Target, a PBS lyase HEAT domain repeat-containing protein from Nostoc: MHDWQYFFNHDRSDLNQGIYRIFEPEWKAEIVHWFSQKDVAKEQKEDFIQALIDCDDGCGDFYRYRAYFLAAEALSQFPECSLGDAIVEQLLKWSYAYFRQDKRDWQILPKPLVKTARKTLELTDRKRVIAAFVHLVHTTESRSILRVAAEKLGTLDPGNKSAIKVLFFGL

Starting minibinder: MSREERIERIEREIDEIMEEARREGLTRDQVRDLAWELADGHGSGGEGVIPYPLVRRLYEFRKELPDDDDDDRRRRR

Backbone model:
Amino acid sequence: MHDWQYFFNHDRSDLNQGIYRIFEPEWKAEIVHWFSQKDVAKEQKEDFIQALIDCDDGCGDFYRYRAYFLAAEALSQFPECSLGDAIVEQLLKWSYAYFRQDKRDWQILPKPLVKTARKTLELTDRKRVIAAFVHLVHTTESRSILRVAAEKLGTLDPGNKSAIKVLFFGL
Amino acid sequence: MSREERIERIEREIDEIMEEARREGLTRDQVRDLAWELADGHGSGGEGVIPYPLVRRLYEFRKELPDDDDDDRRRRR
């Protein structure tokens, strides 16, 4: 079993190395499994999550988003993570393009990024995803986002009262 | 396709993005979006199969481009 720092080591100048080890498909299952192991201290798991979400890639966050998605996927195996709520809420914002109140506009994100964020919502901590959709339903000012979020919430949590209010009572 | 051929193809595609950006006057966000589309075309779900030095080269080029959200010019009147 490698220390988690092993997965960040790479030679940024080497074209043949490809990408960071943490993004290689062959390592993804091992990394996610590492978070499930009882003999790994919570502090070590927290440190790795922090390193993933704070990844400074020098590439305008092109790889930082991917590290964030890996952190979110790890939450399925490490639901007691102290950063879990923040990670899932950020994932939801990327998935459904939120209104930026300080600029009074919508953040437009690349379609492949949005698509991957939505896939990652299916792989992360389900309880937190449900809570994040409930929050989105209560806070969004967009009628289209409201309807989509309520439909998704109703699928994830059948009988959810917030979803029922929107879908069947016109709220 | 060999790894070397794939890298060469990606290099050409990046060069094409930079040339289009100069010719068409693309913004930082537009080139960012093209980079994500390029990665998606070379890997399932856009999982970032572009080698780091090539993505970095495109990122440094983006710094020369106008920002979509830059209101500073309008505020200087």
């Amino acid at each position: 079993m490698h220390d988690w720092q092993y997965f960040f080591n790479h030679d940024r100048s080497d074209l043949n190395q490809g990408i960071y080890r943490i993004f290689e498909p062959e390592w993804k299952a091992e990394i996610v499994h590492w978070f499930s192991q009882k003999d790994v201290a919570k502090e070590q798991k927290e440190d790795f999550i922090q390193a993933l979400i704070d990844c400074d890639d020098g590439c305008g966050d092109f790889y930082r988003y991917r590290a964030y998605f890996l952190a979110a996927e790890a939450l399925s195996q490490f639901p007691e993570c102290s950063l879990g709520d923040a990670i899932v809420e950020q994932l939801l914002k990327w998935s459904y393009a939120y209104f930026r109140q300080d600029k009074r506009d919508w953040q437009i994100l690349p379609k492949p990024l949005v698509k991957t964020a939505r896939k990652t919502l299916e792989l992360t901590d389900r309880k937190r995803v449900i809570a994040a959709f409930v929050h989105l339903v209560h806070t969004t000012e967009s009628r289209s986002i409201l309807r989509v979020a309520a439909e998704k919430l109703g699928t994830l949590d059948p009988g959810n009262k917030s979803a029922i209010k929107v879908l069947f009572f016109g709220l | 396709m060999s790894r070397e051929e794939r890298i060469e193809r990606i290099e050409r595609e990046i060069d094409e993005i930079m040339e289009e950006a100069r010719r068409e006057g693309l913004t930082r966000d537009q080139v960012r979006d093209l980079a994500w589309e390029l990665a998606d075309g070379h890997g399932s779900g856009g999982e970032g199969v572009i080698p780091y030095p090539l993505v970095r080269r495109l990122y440094e080029f983006r710094k020369e481009l106008p920002d979509d959200d830059d209101d500073d010019r309008r505020r200087r009147r």

All structures and binding outcomes here were predicted by computation, and none was measured.

## Variant 1: W36H, D40E, G48P, Y52K

With these four swaps, the binder ranked about the same as the starting design, which stayed the baseline. H36 lost contact with target Y65 and P112 but hydrogen-bonded to R66, and E40 formed a salt bridge with target K115. K52 gave up tyrosine's contacts with target R12 while hydrogen-bonding to G18 and Y20. P48 remained marginal. Gains and losses may have cancelled.

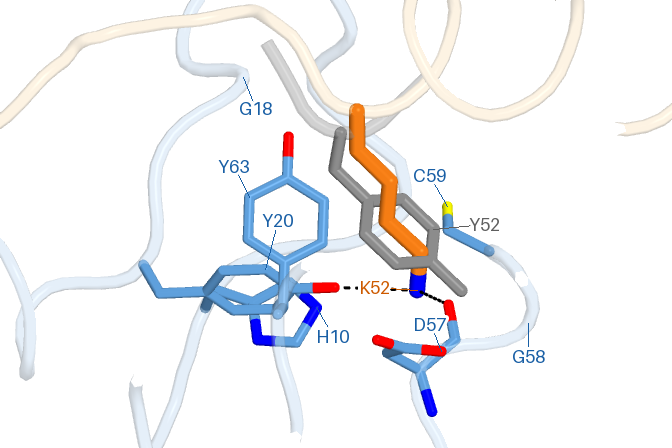
Y52K near target G18, Y20, D57, C59 and Y63, with the old side chain gray, the new one orange and target residues blue. Dashes in these pictures mark polar contacts in a single prediction; the text follows the consensus of the predictions, so the two can differ.

## Variant 2: R32E, W36Y, G45S, G48P

This combination ranked worse and was dropped. E32 lacked arginine's hydrogen bond to the target's I108 backbone, and Y36 covered less than tryptophan, losing target Y65, R66 and L113. In the binder's loop, S45 no longer bonded to target T116, and P48 made no lasting contact. No single swap could be blamed.

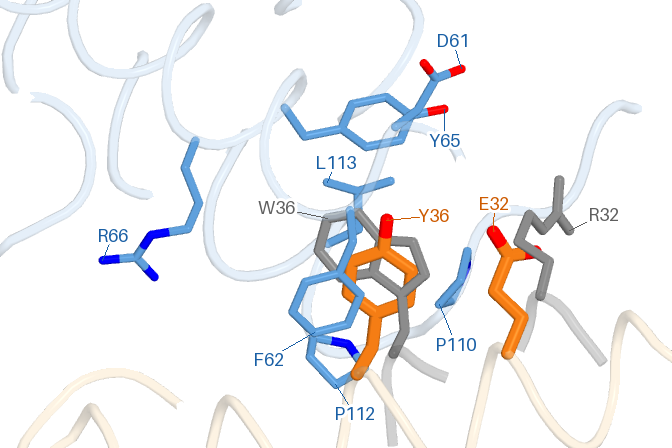
W36Y and R32E beside target F62, Y65, R66, P110, P112 and L113.

## Variant 3: I7W, G46W, P51L, Y59Q

These swaps were expected to reduce affinity sharply. The binder could not be placed reliably, so the new contacts were unknown. Previously, its G46 had hydrogen-bonded through the backbone to target R66, P51 had rested on target L15, and Y59 had covered target G58 to G60. Two added tryptophans might have crowded the interface, but the cause was unresolved.

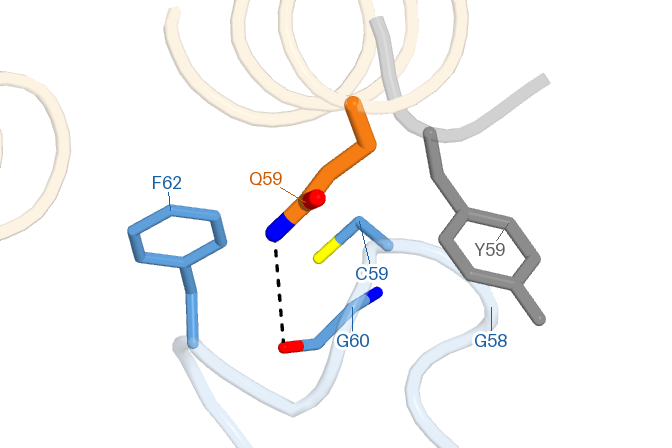
Y59Q with target G58, C59, G60 and F62.

## Variant 4: R32K

Lysine at this helix 2 position ranked worse. It kept the positive charge but lost the hydrogen bond to the target's I108 backbone and only grazed P110. Elsewhere, binder W36 lost contact with target R66, while binder G48 gained a backbone bond to it. Which change mattered was unclear.

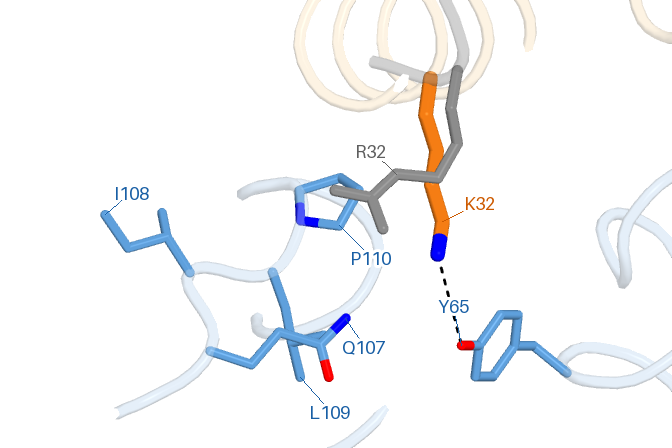
R32K beside target I108, L109 and P110.

## Variant 5: W36H

On its own, W36H was expected to enhance affinity, and it became the baseline. The smaller helix 2 ring kept contact with target F62, P110 and L113, gave up Y65 and P112, and hydrogen-bonded to R66. The binder's loop also gained contacts, E47 with target P25 and V49 with I19 and Y63. A compact, polar ring plausibly suited this spot, where hydrophobic side chains bordered an arginine.

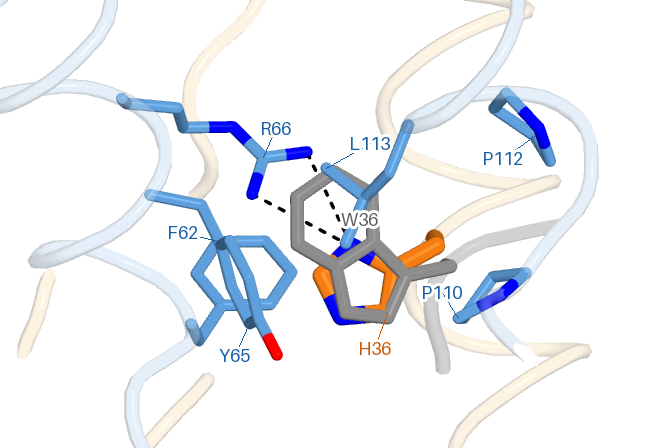
W36H among target F62, Y65, R66, P110, P112 and L113.

## Variant 6: Y52W

Tryptophan in helix 3 ranked better and was carried forward with H36. It preserved the baseline tyrosine's contacts with target C59 and Y63 and its hydrogen bonds to G18, D57 and Y63. It also reached target R12, while binder P53 settled against R12 and S13. The broader ring probably filled this site more fully, outweighing the lost contacts of binder I7 with N16 and E47 with P25.

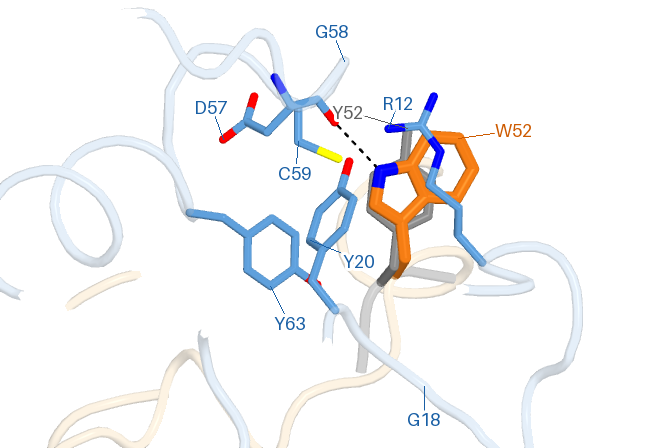
Y52W with target R12, G18, D57, C59 and Y63.

## Variant 7: D40E, G48P, I50L, R56H

Together, these swaps were expected to enhance affinity, and all four joined the baseline. In the binder's loop, P48 gained a backbone hydrogen bond to target R66, and L50 reached F62 while keeping its backbone bond to Y63. E40 retained aspartate's contacts with target P112 and K115. H56 stayed against target C59 but lost the bond to G58.

Binder Y59 gained target F62 and left G58, and binder P51 left L15 and G18. Fuller burial of F62 and a stiffer loop may have helped, though the credit could not be divided.

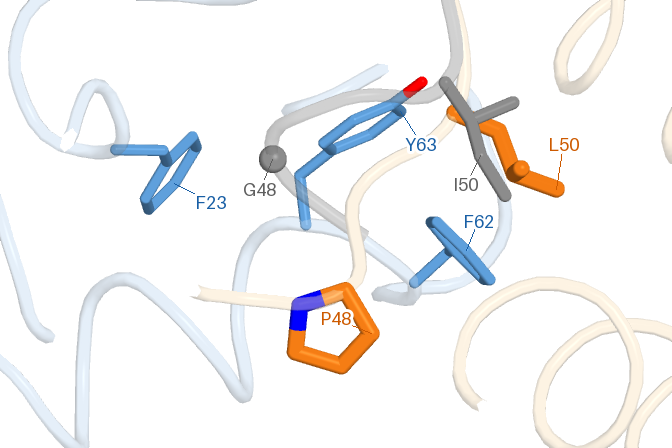
I50L and G48P near target F23, F62 and Y63.

## Variant 8: D69E

Lengthening this acidic loop residue left the ranking essentially unchanged, and the baseline stood. D69 had no persistent target contact in the baseline, and E69 only brushed target R104, apparently too lightly for the opposite charges to matter.

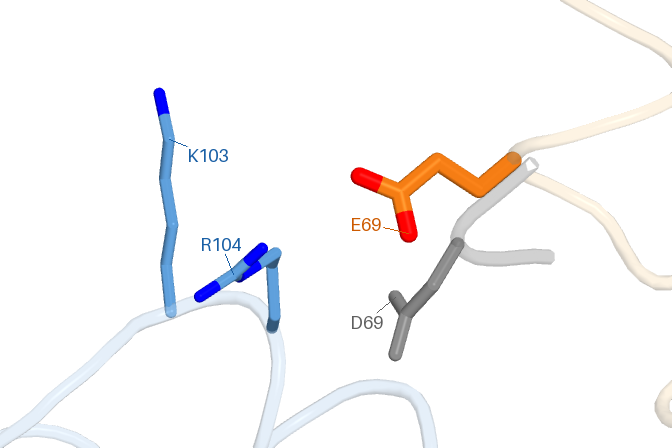
D69E near target K103 and R104.

## Variant 9: H36L, E47L, V49S, R77L

The variant ranked far worse and was discarded. L36 kept the hydrophobic contacts but could not hydrogen-bond to target R66. L47 traded a salt bridge with target K28 for contact with R66 and F69, S49 let go of target I19, and L77 stayed uninvolved. The binder also moved, its E37 leaving target P112 and its Y59 leaving F62. Several of these changes could have contributed.

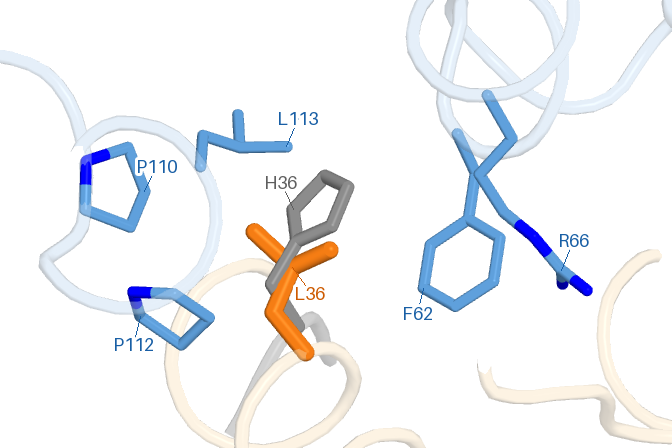
H36L among target F62, R66, P110, P112 and L113.

## Variant 10: E47R

Reversing this loop charge was expected to leave affinity about the same, and the swap was not kept. The salt bridge with target K28 disappeared, and R47 only skimmed target I19 and P25. That bridge evidently added little, as is common for exposed ion pairs.

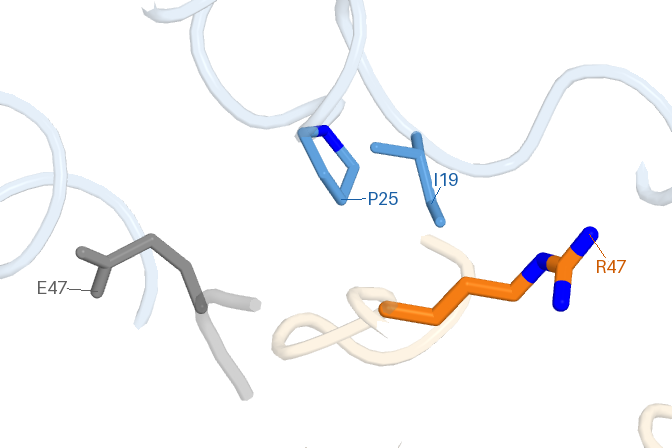
E47R near target I19 and P25, with the old binder laid onto the new pose.

## Variant 11: R74A

R74A ranked level with the baseline, which was retained. Neither side chain at this helix 4 position engaged the target consistently. Binder V49 lost contact with target I19 at no evident cost.

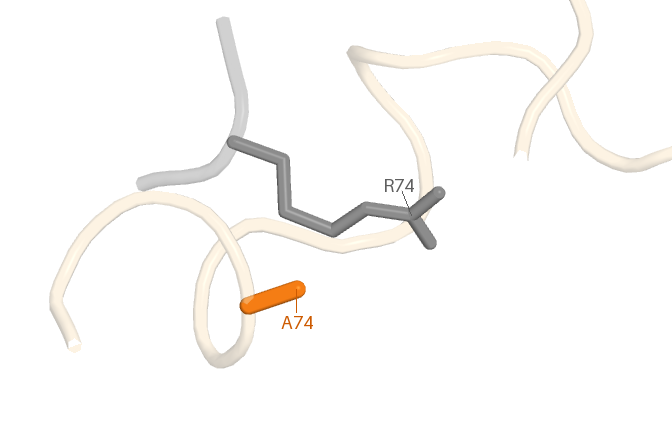
R74A, with the old binder laid onto the new pose and no target residue close enough to draw.

## Variant 12: D69R

Arginine here made no appreciable difference to the ranking and was not adopted. Unlike aspartate, it lay against target W106 and Q107. Contacts made from a probably flexible loop may have been too loose to help.

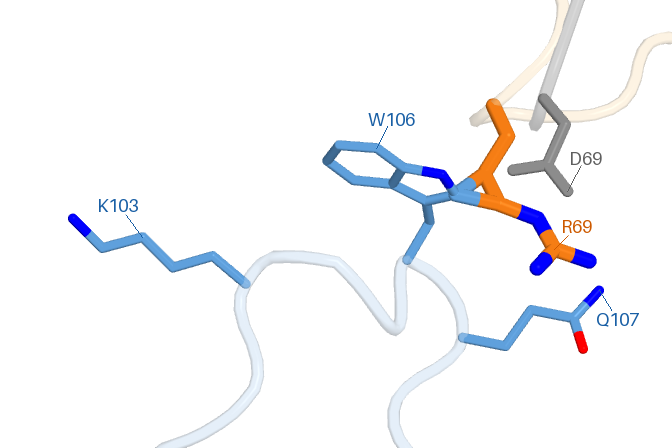
D69R near target K103, W106 and Q107.

## Variant 13: H36Q

Glutamine was expected to reduce affinity greatly, so H36 stayed. Q36 touched the same target residues, F62, P110 and L113, and still hydrogen-bonded to R66, so the contacts did not explain the drop. Histidine's flat, rigid ring may have fitted more snugly than a flexible amide.

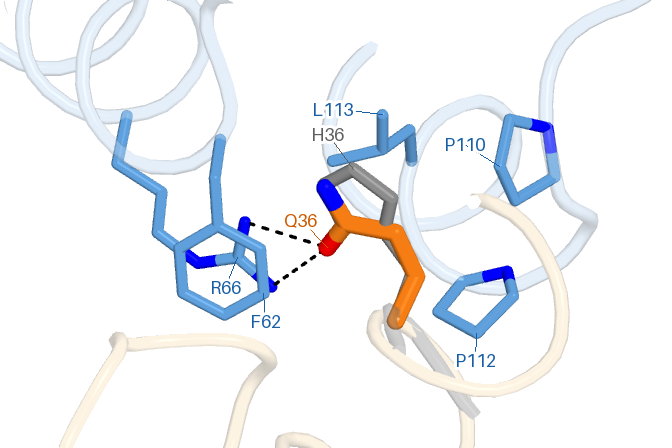
H36Q with target F62, R66, P110, P112 and L113.

## Variant 14: L50V

Shortening this loop side chain ranked worse, and L50 was kept. V50 held the backbone bond to target Y63 but no longer reached F62, which binder A35 and Y59 also lost. New contacts by binder P48, P51 and Y59 with target R66, L15 and G58, respectively, did not compensate. This suggested that leucine's reach helped enclose F62.

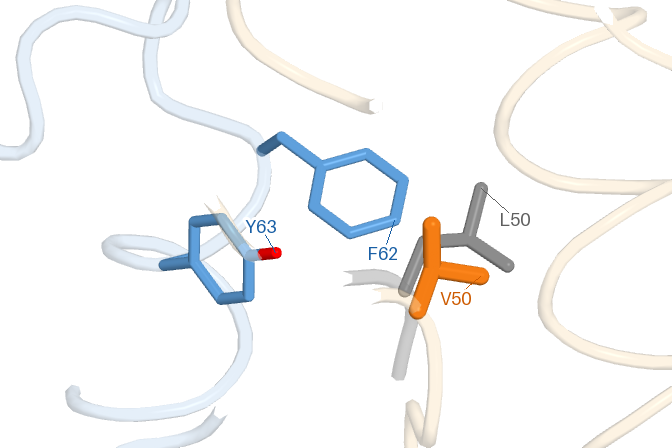
L50V beside target F62 and Y63.

## Variant 15: R32E

Alone, R32E ranked about the same as the baseline and was not kept. E32 stayed against target P110 without the hydrogen bond to I108. The binder repositioned, its P51 gaining target L15 and its V49 losing I19. The I108 bond thus seemed dispensable here, and its loss was not a sufficient explanation for the R32K result.

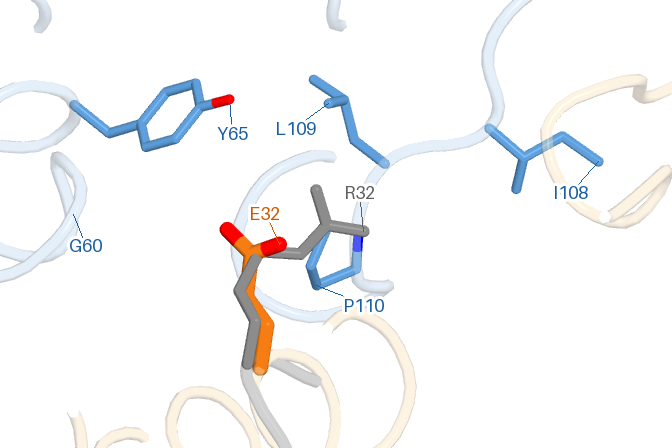
R32E near target Y65, I108 and P110.

## Final design

The best design was variant 7, carrying W36H, D40E, G48P, I50L, Y52W and R56H. It ranked far better than the start, with a confidently predicted interface.

Final sequence: MSREERIERIEREIDEIMEEARREGLTRDQVRDLAHELAEGHGSGGEPVLPWPLVHRLYEFRKELPDDDDDDRRRRR

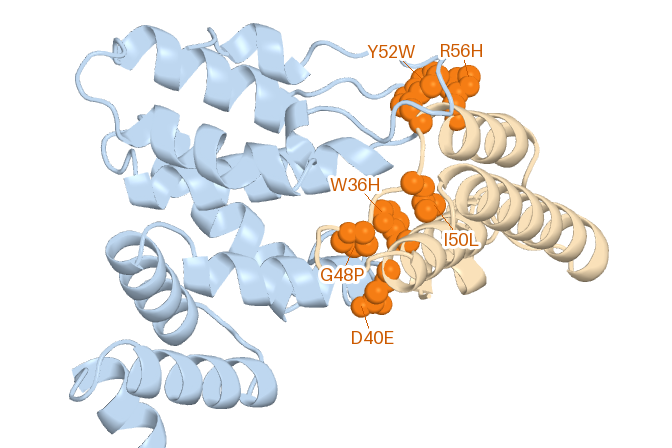
The whole final complex, with the target pale blue, the binder pale orange and side chains that differ from the start as orange spheres.

The predictions favored a binder that surrounds target F62, here with A35, H36, A39, L50, V55 and Y59. Binder position 36 did best with histidine, a compact ring that can lie against target F62, P110 and L113 while hydrogen-bonding to R66. Position 52 favored tryptophan against target R12, C59 and Y63, and position 50 favored leucine, long enough to reach F62. E40, P48 and H56 were supported only as part of a group.

The predictions argued against glutamine at 36, valine at 50 and, in the starting design, lysine at 32. Changing the charge at binder positions 32, 47, 69 or 74 brought no predicted gain, so close fit around the target's hydrophobic side chains appeared to matter more than peripheral charge pairing.